# Fitting an antibody to an anti-sigma B factor antagonist

The target is an anti-sigma B factor antagonist, a small protein from Gammaproteobacteria. The binding site is a mostly helical surface with adjoining loops, where hydrophobic side chains lie among charged ones.

Target sequence: MASDVTFRIEGDTLHLAGVLDRDAVTELWPQLVRGLGPLRQLDLQTVERIDSAGLALVSELAARLRAQGGGNVTGTPAGLQELCAAYRLSPTLDFNASSAGS

The binder is an antibody Fv, and it starts as: VH: QVQLVESGGGVVRPGRSLRLSCAASGFTFSSHSMNWVRQAPGKGLEWVAYIWYNGSYKYYRDSVKGRFTISRDDSKNTLYLQMNSLRTEDTAVYYCARERFVPARPGNTVTIMDVWGLGTTVTVSS VL: DIVMTQSPLSLSVTPGEPASISCRSSQSNLFSDIPLWADWYLQKPGHSPQLLIYLNSKRASGVPDRFSGSGSGTEYTLKISRVEAEDVGVYYCMQLVFNRLTFGQGTKLEIK

Folding the sequences together gives this model.
């Protein structure tokens, strides 16, 4: 499985890059479950696109980060707004304070 | 040589307080997250608390939250567990344990708990 | 909130014979076909625990290659291909999920 997805941690922010699809989720999920550490924020600005599997991952991470006193999500990868519309999710998403601006 | 040595255990009545210390040597203490794990007499291992390597994040098992406080003093290479409002079910040997970052996937790391101390015994009885 | 359930809780093995210990996690896995990671510890009589296996299958430094591990779904397995007298003790699985650690109940391994 050769996914182009990567992540890195800078300070309290988890930065995701690449395509957030099922293959990416397979690669990321075990690592993220084990390694939240100091994280407060989630940065999707370098994510090219996201599908329903990726949205499930992001939603769960945002919920967990909110429990730690954070949960701010930045970036609007391709597919995110379409998925929110299709599922009738709030434009401000429970975990994303900045989602209204995109 | 990596070594962790706990101290501060003892016998106390319920409702009292104790402070455990864990002295670290043989490694750069400030680069490692730390845990407290306890073992009641004749029972298994039970995680108690965790502190991130720079001290900015702390996590507790639910049964001790609000009563126990984990802390670290990197200038003294020492981990602490302040235990308030002790109960009989807190009776255990308390271990400190070190975490280390290891590779998980290319470009990514996770933590493992690799080194344990010798333990210090806390007995809470009426 | 997470429970790790070990099986068996006690094991008596003839030297040279294999042993297998399983551990099941109650962690609801958002992606149930992607195994999460577990670690394994051995506590020898009178000693503190020591790391044996991490991330399901990686051996800690100094651990003999007769020890191996795997994970599938929410179940994790430790195997000893040939049990030796020095392997006596209590084996614990452990899972780290969202900054919380949970141990199994332990499996006591004895020599017949």

Antibody residues carry H: for the heavy chain or L: for the light chain, and target residues have no prefix. Numbering runs sequentially along each chain. All structures and outcomes here are computed predictions, with nothing measured in a lab.

Each variant is built on the template, the best design so far, and compared with it. Changes carry forward only when they bring a predicted gain.

## The heavy-chain loops and CDR-L1

What happens when H:Y57I puts isoleucine in place of the CDR-H2 tyrosine that rests against Pro38? Predicted binding stays about the same. Isoleucine meets the same proline, which suggests that this contact does not require an aromatic ring.

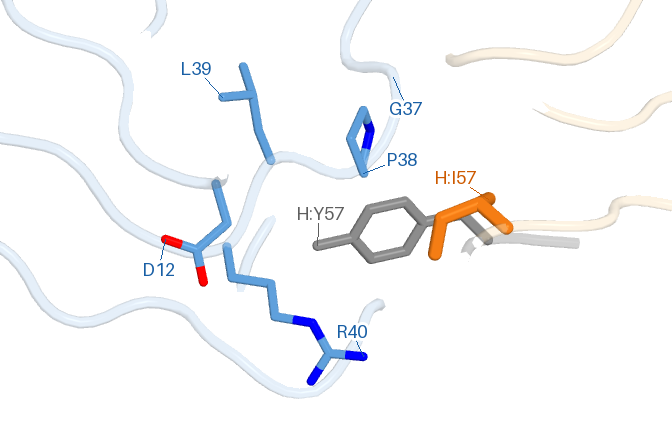
H:Y57I near Gly37 and Pro38, with the old side chain in gray, the new one in orange and target residues in blue. Only one of the repeated predictions is pictured each time, with dashes for its possible hydrogen bonds; the description keeps to bonds found in a majority of the models.

In CDR-H3, H:Arg105 lies against Glu27 and Gln31 and forms a salt bridge with the glutamate. What does H:R105Y do? It is computed to be roughly neutral. The tyrosine finds no lasting contact, the antibody shifts, and some light-chain packing drops away. The contacts do not explain why this costs so little.

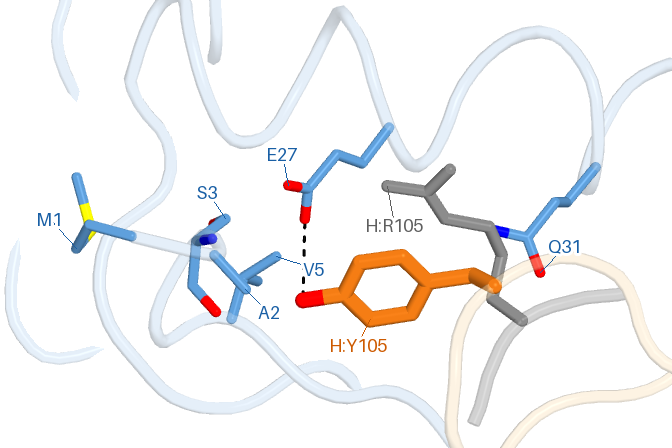
H:R105Y with Glu27, Gln31 and the target's N-terminus.

How do L:I34Q and L:W37V fare together in CDR-L1, where the isoleucine touches Val25, Thr26 and Pro30 and the tryptophan covers Pro30, Gln31 and Arg34? The pair gives a predicted loss, and the antibody can no longer be placed reliably. A polar glutamine and a much smaller valine probably cover this helix poorly, though their effects cannot be separated.

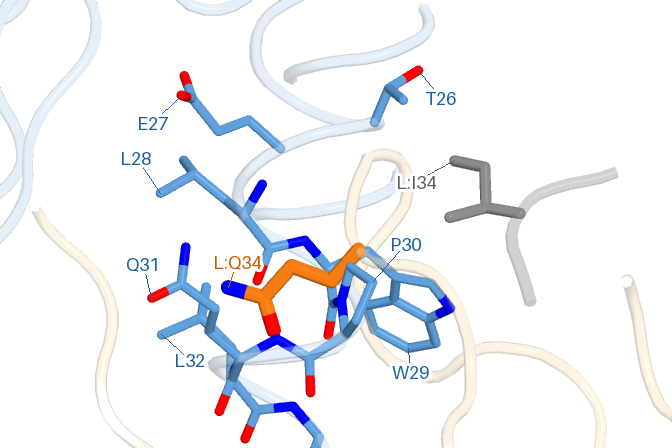
L:I34Q, overlaid on the template's pose, beside the target stretch from Thr26 to Val33.

H:Pro106 in CDR-H3 has no consistent contact with the target. What comes of H:P106R? Predicted binding is stronger, and this variant becomes the template. The new arginine hydrogen-bonds to the backbone of Ser3 and forms a salt bridge with Glu27. Its neighbor H:Arg105 gives up its own bridge to Glu27 and bonds to the backbone of Thr26. The benefit may come from reaching the target's N-terminal loop while keeping the glutamate paired.

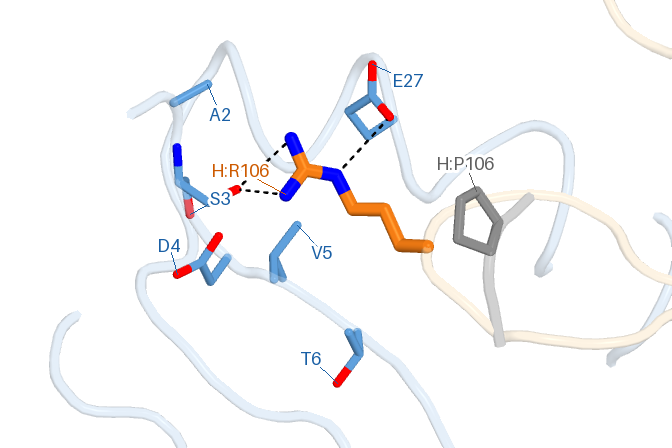
H:P106R with Ser3, Asp4 and Glu27.

Back in CDR-L1, L:Leu36 sits against Pro30 and Val33. How does the site respond to L:L36Y? The variant is expected to be a much weaker binder. No dependable pose emerges, but a plausible reason is that tyrosine's long, rigid ring does not fit where leucine does.

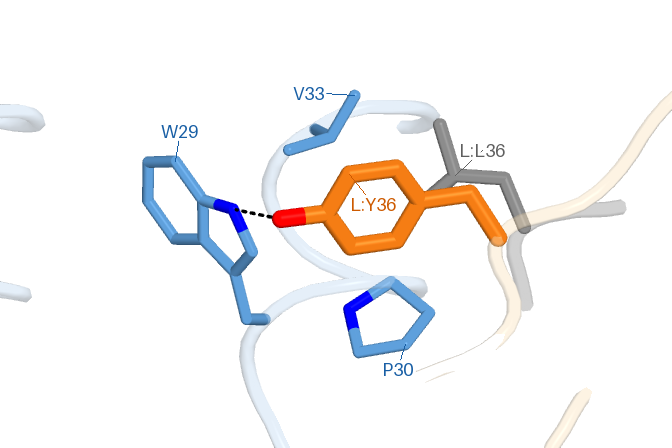
L:L36Y with Trp29, Pro30 and Val33.

What about L:L36D, which offers the same proline and valine a small, charged side chain? This change is computed to be unfavorable. The antibody adopts a different pose, in which the aspartate holds no regular target contact. Burying a charge against nonpolar groups is costly, and the two substitutions together suggest a preference for a medium-sized hydrophobic residue.

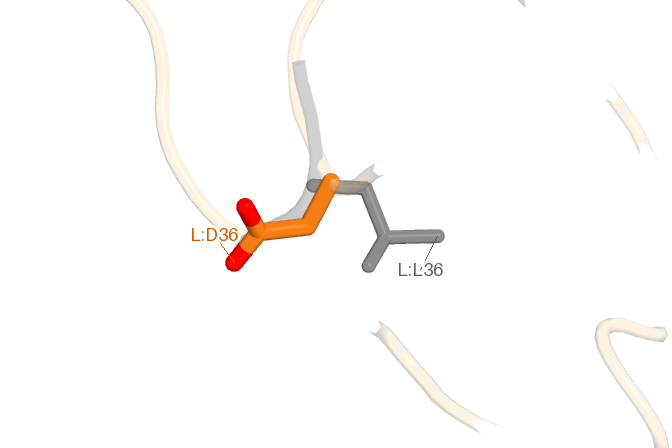
L:L36D, with the template overlaid on the variant's pose and no target residue close enough to draw.

H:Tyr57 still leans on Pro38 in the template, so what follows from H:Y57N? The result is a predicted gain, and the change is kept. Asparagine touches Pro38 just as tyrosine and isoleucine do, so the contacts offer no clear explanation. A small polar group may simply suit this edge of the interface.

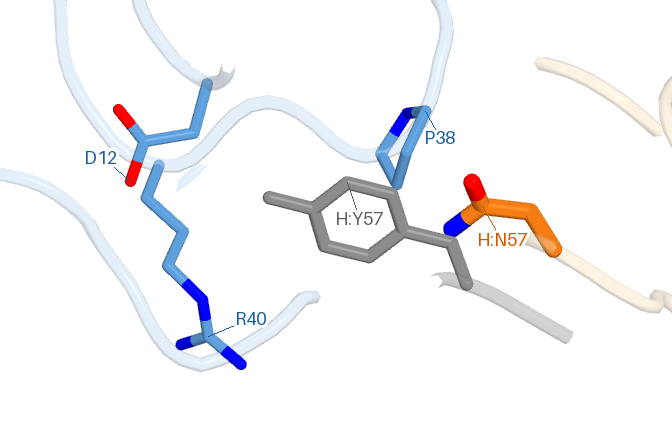
H:Y57N with Asp12, Pro38 and Arg40.

## Around Trp29 and the target's arginines

L:Phe98 in CDR-L3 nestles among the target's Trp29, Val33, Leu36 and Arg64, and its backbone hydrogen-bonds to that of Val33. H:Ile112 in CDR-H3 only grazes Arg34. What if H:I112Y and L:F98D arrive together? Predicted binding is far weaker, with no trustworthy placement on the target. Trading a well-surrounded ring for a carboxylate is the likelier cause, but the bulkier heavy-chain residue could contribute.

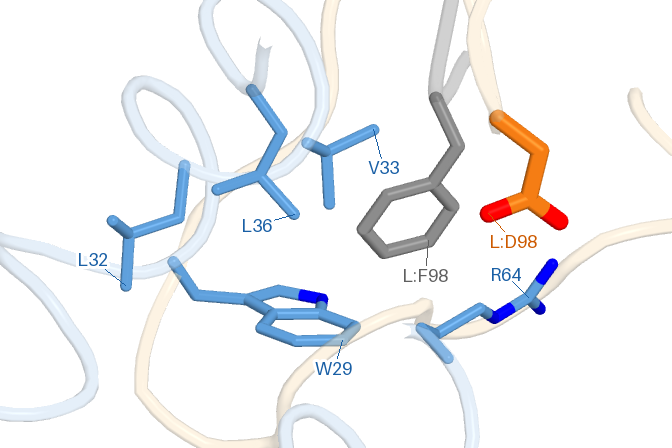
L:F98D, overlaid on the template's pose, among the target's Trp29, Val33, Leu36 and Arg64.

L:Asp39, at the end of CDR-L1, forms a salt bridge with Arg34. What is the effect of L:D39N, which keeps the shape and removes the charge? A large predicted loss follows, and the pose becomes uncertain. Asparagine can still form hydrogen bonds, so the negative charge itself appears to be what Arg34 needs.

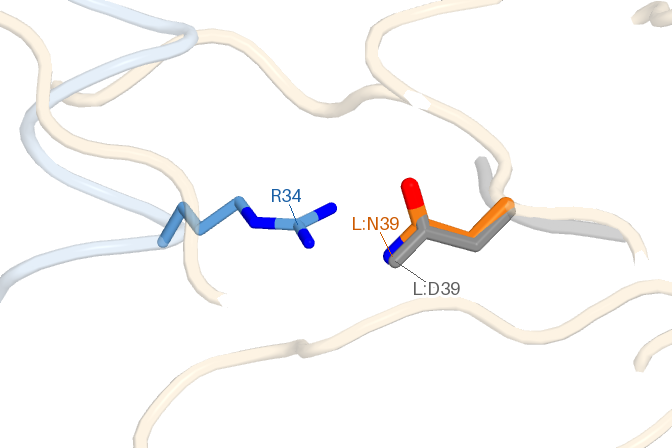
L:D39N beside Arg34, overlaid on the template's pose.

In the same loop, L:Asp33 pairs with Arg22. How does L:D33A compare with the template? It is computed to be strongly unfavorable, leaving no well-defined complex. Alanine's methyl group cannot form a salt bridge, so the loop probably loses an anchor.

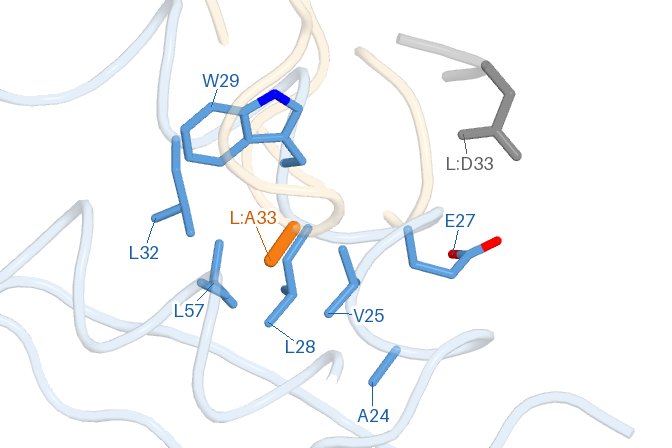
L:D33A, overlaid on the template's pose, with Val25, Trp29 and Leu57.

What happens when L:L36Y is combined with L:N99S, replacing both the leucine against Pro30 and Val33 and a CDR-L3 asparagine bonded to the backbone of Gly37? Predicted binding is much weaker, and the pose is unresolved. The tyrosine alone already gives a large predicted loss, so this says little about serine except that it does not compensate.

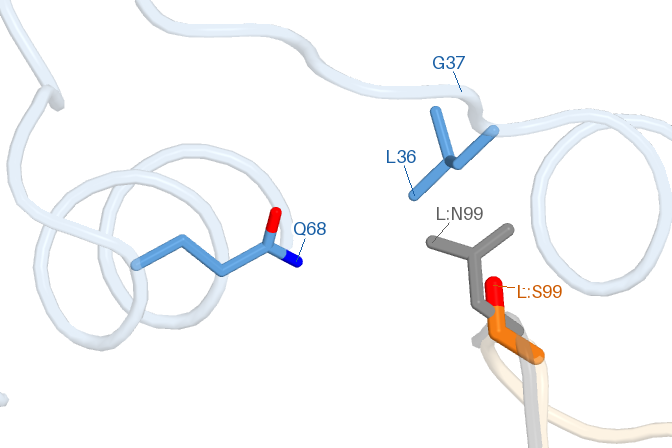
L:N99S with the target's Leu36, Gly37 and Gln68.

Aromatic rings can stack against arginine, so how does L:D39W do in place of the aspartate paired with Arg34? This variant is expected to be a far weaker binder, and it has no reliable pose to inspect. Tryptophan may crowd the site, but the missing charge, which it shares with asparagine, is the simplest explanation for both results.

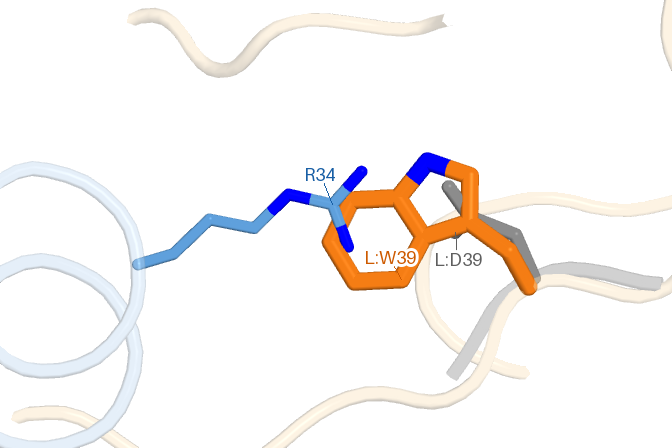
L:D39W beside Arg34, overlaid on the template's pose.

L:Phe31 of CDR-L1 occupies a hydrophobic patch made of Val25, Trp29, Ala56 and Leu57. What does the added hydroxyl of L:F31Y do? It brings a large predicted loss. The tyrosine keeps Val25 and hydrogen-bonds to the backbone of Ala53, but loses the rest of the patch. Accommodating the hydroxyl seems to displace the ring, at a cost that the new bond does not repay.

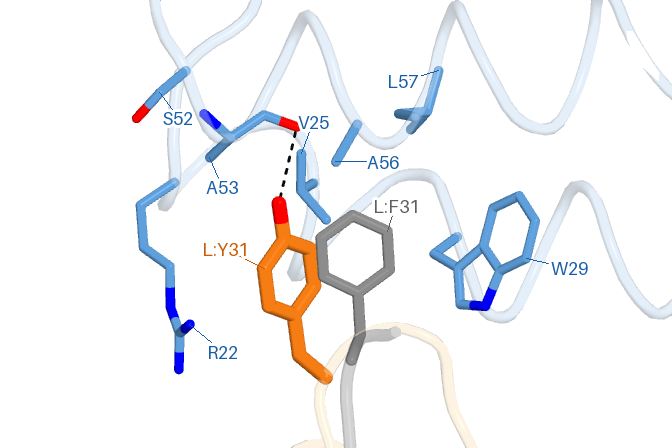
L:F31Y with Val25, Trp29, Ala53, Ala56 and Leu57.

## The interface rim and CDR-H2

H:Arg105 now hydrogen-bonds to the backbones of Thr26 and Glu27, and it lies against Gln31, bonding to it through its own backbone. What does H:R105K change? Predicted binding is essentially level. Lysine rests against Glu27 and keeps the main-chain bond to Gln31. Together with the tyrosine result, this suggests that the side chain here is not critical.

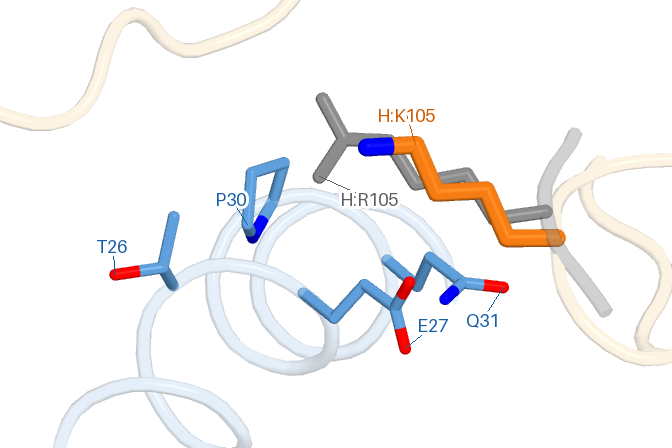
H:R105K with Thr26, Glu27, Pro30 and Gln31.

Neither H:Met113 in CDR-H3 nor L:Asn29 in CDR-L1 keeps a regular target contact in the template. What do H:M113V and L:N29G do together? The pair is computed to be favorable, and both join the template. Neither new residue engages the target, but H:Thr111 gains a hydrogen bond to the backbone of Arg34. A subtle adjustment of loop shape could be responsible, although neither change can be credited alone.

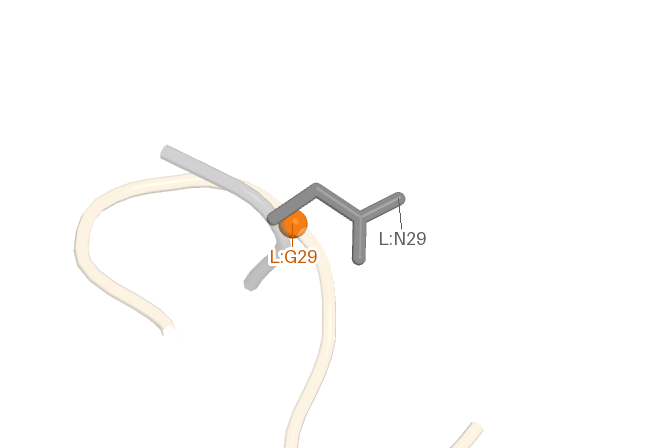
L:N29G, with no target residue close enough to draw.

In CDR-H2, H:Trp52 covers Gly37 and Pro38, while H:Asn57 now just brushes Ala67 and Gln68. Where do H:W52N and H:N57Y lead? There is no appreciable predicted change. H:Asn52 makes only glancing contact with Pro38, and the restored tyrosine lies against Pro38 and Gln68. One ring may be standing in for the other.

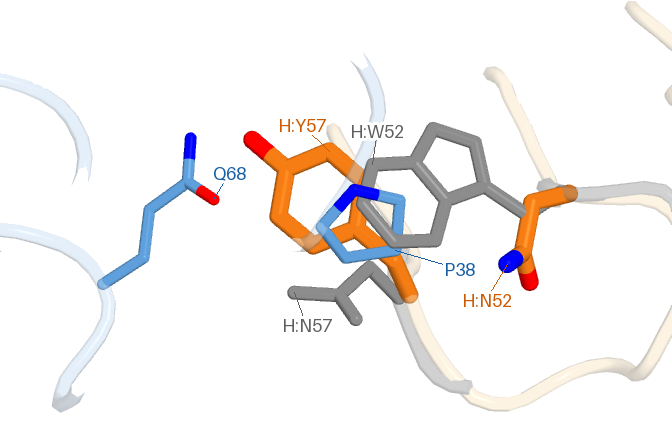
H:W52N and H:N57Y near Pro38 and Gln68, with the template overlaid on the variant's pose.

What if H:W52H alone replaces the tryptophan over Gly37 and Pro38? The variant is expected to bind about as well as the template, which stays in place. Histidine loses Gly37 but still meets Pro38, so a smaller ring appears sufficient.

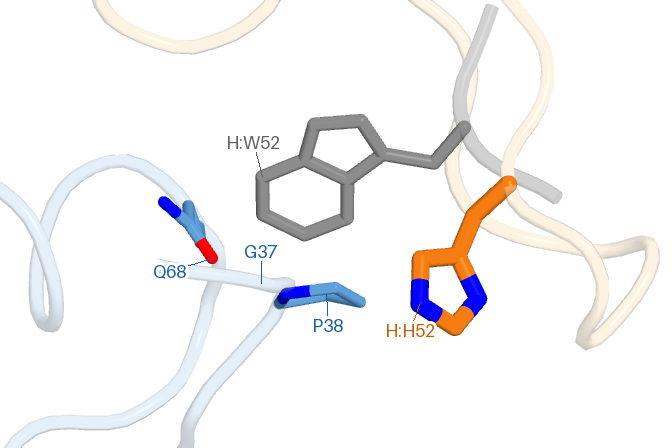
H:W52H with Gly37, Pro38 and Gln68.

## The whole interface

The best design carries H:Y57N, H:P106R, H:M113V and L:N29G. It is expected to be a much stronger binder than the starting antibody, although confidence in its modelled interface is only moderate.

Its sequence is: VH: QVQLVESGGGVVRPGRSLRLSCAASGFTFSSHSMNWVRQAPGKGLEWVAYIWYNGSNKYYRDSVKGRFTISRDDSKNTLYLQMNSLRTEDTAVYYCARERFVPARRGNTVTIVDVWGLGTTVTVSS VL: DIVMTQSPLSLSVTPGEPASISCRSSQSGLFSDIPLWADWYLQKPGHSPQLLIYLNSKRASGVPDRFSGSGSGTEYTLKISRVEAEDVGVYYCMQLVFNRLTFGQGTKLEIK

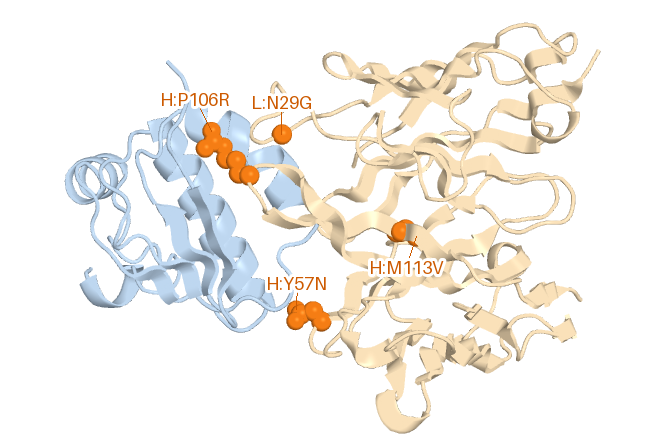
The whole complex, with the target in pale blue, the binder in pale orange and the side chains that differ from the start as orange spheres.

The predictions favor a binder that covers the helical surface from Val25 to Val33 with closely fitting hydrophobic groups. The clearest cases are phenylalanine at L:31 and leucine at L:36. L:Ile34, L:Trp37 and L:Phe98 also look worth keeping, though their evidence comes from paired changes.

Around that surface, the predictions favor matched charges: L:Asp33 for Arg22, L:Asp39 for Arg34, and H:Arg106 for Glu27, with a further reach to the Ser3 backbone. There is more freedom at H:52 and H:105. Asparagine at H:57 is favored as a single change, and valine at H:113 with glycine at L:29 is favored as a pair.

The changes to avoid are those that neutralize either aspartate, put charge or extra bulk at L:36, or add a hydroxyl to L:Phe31. At these positions, even a substitution that looks conservative can bring a large predicted loss.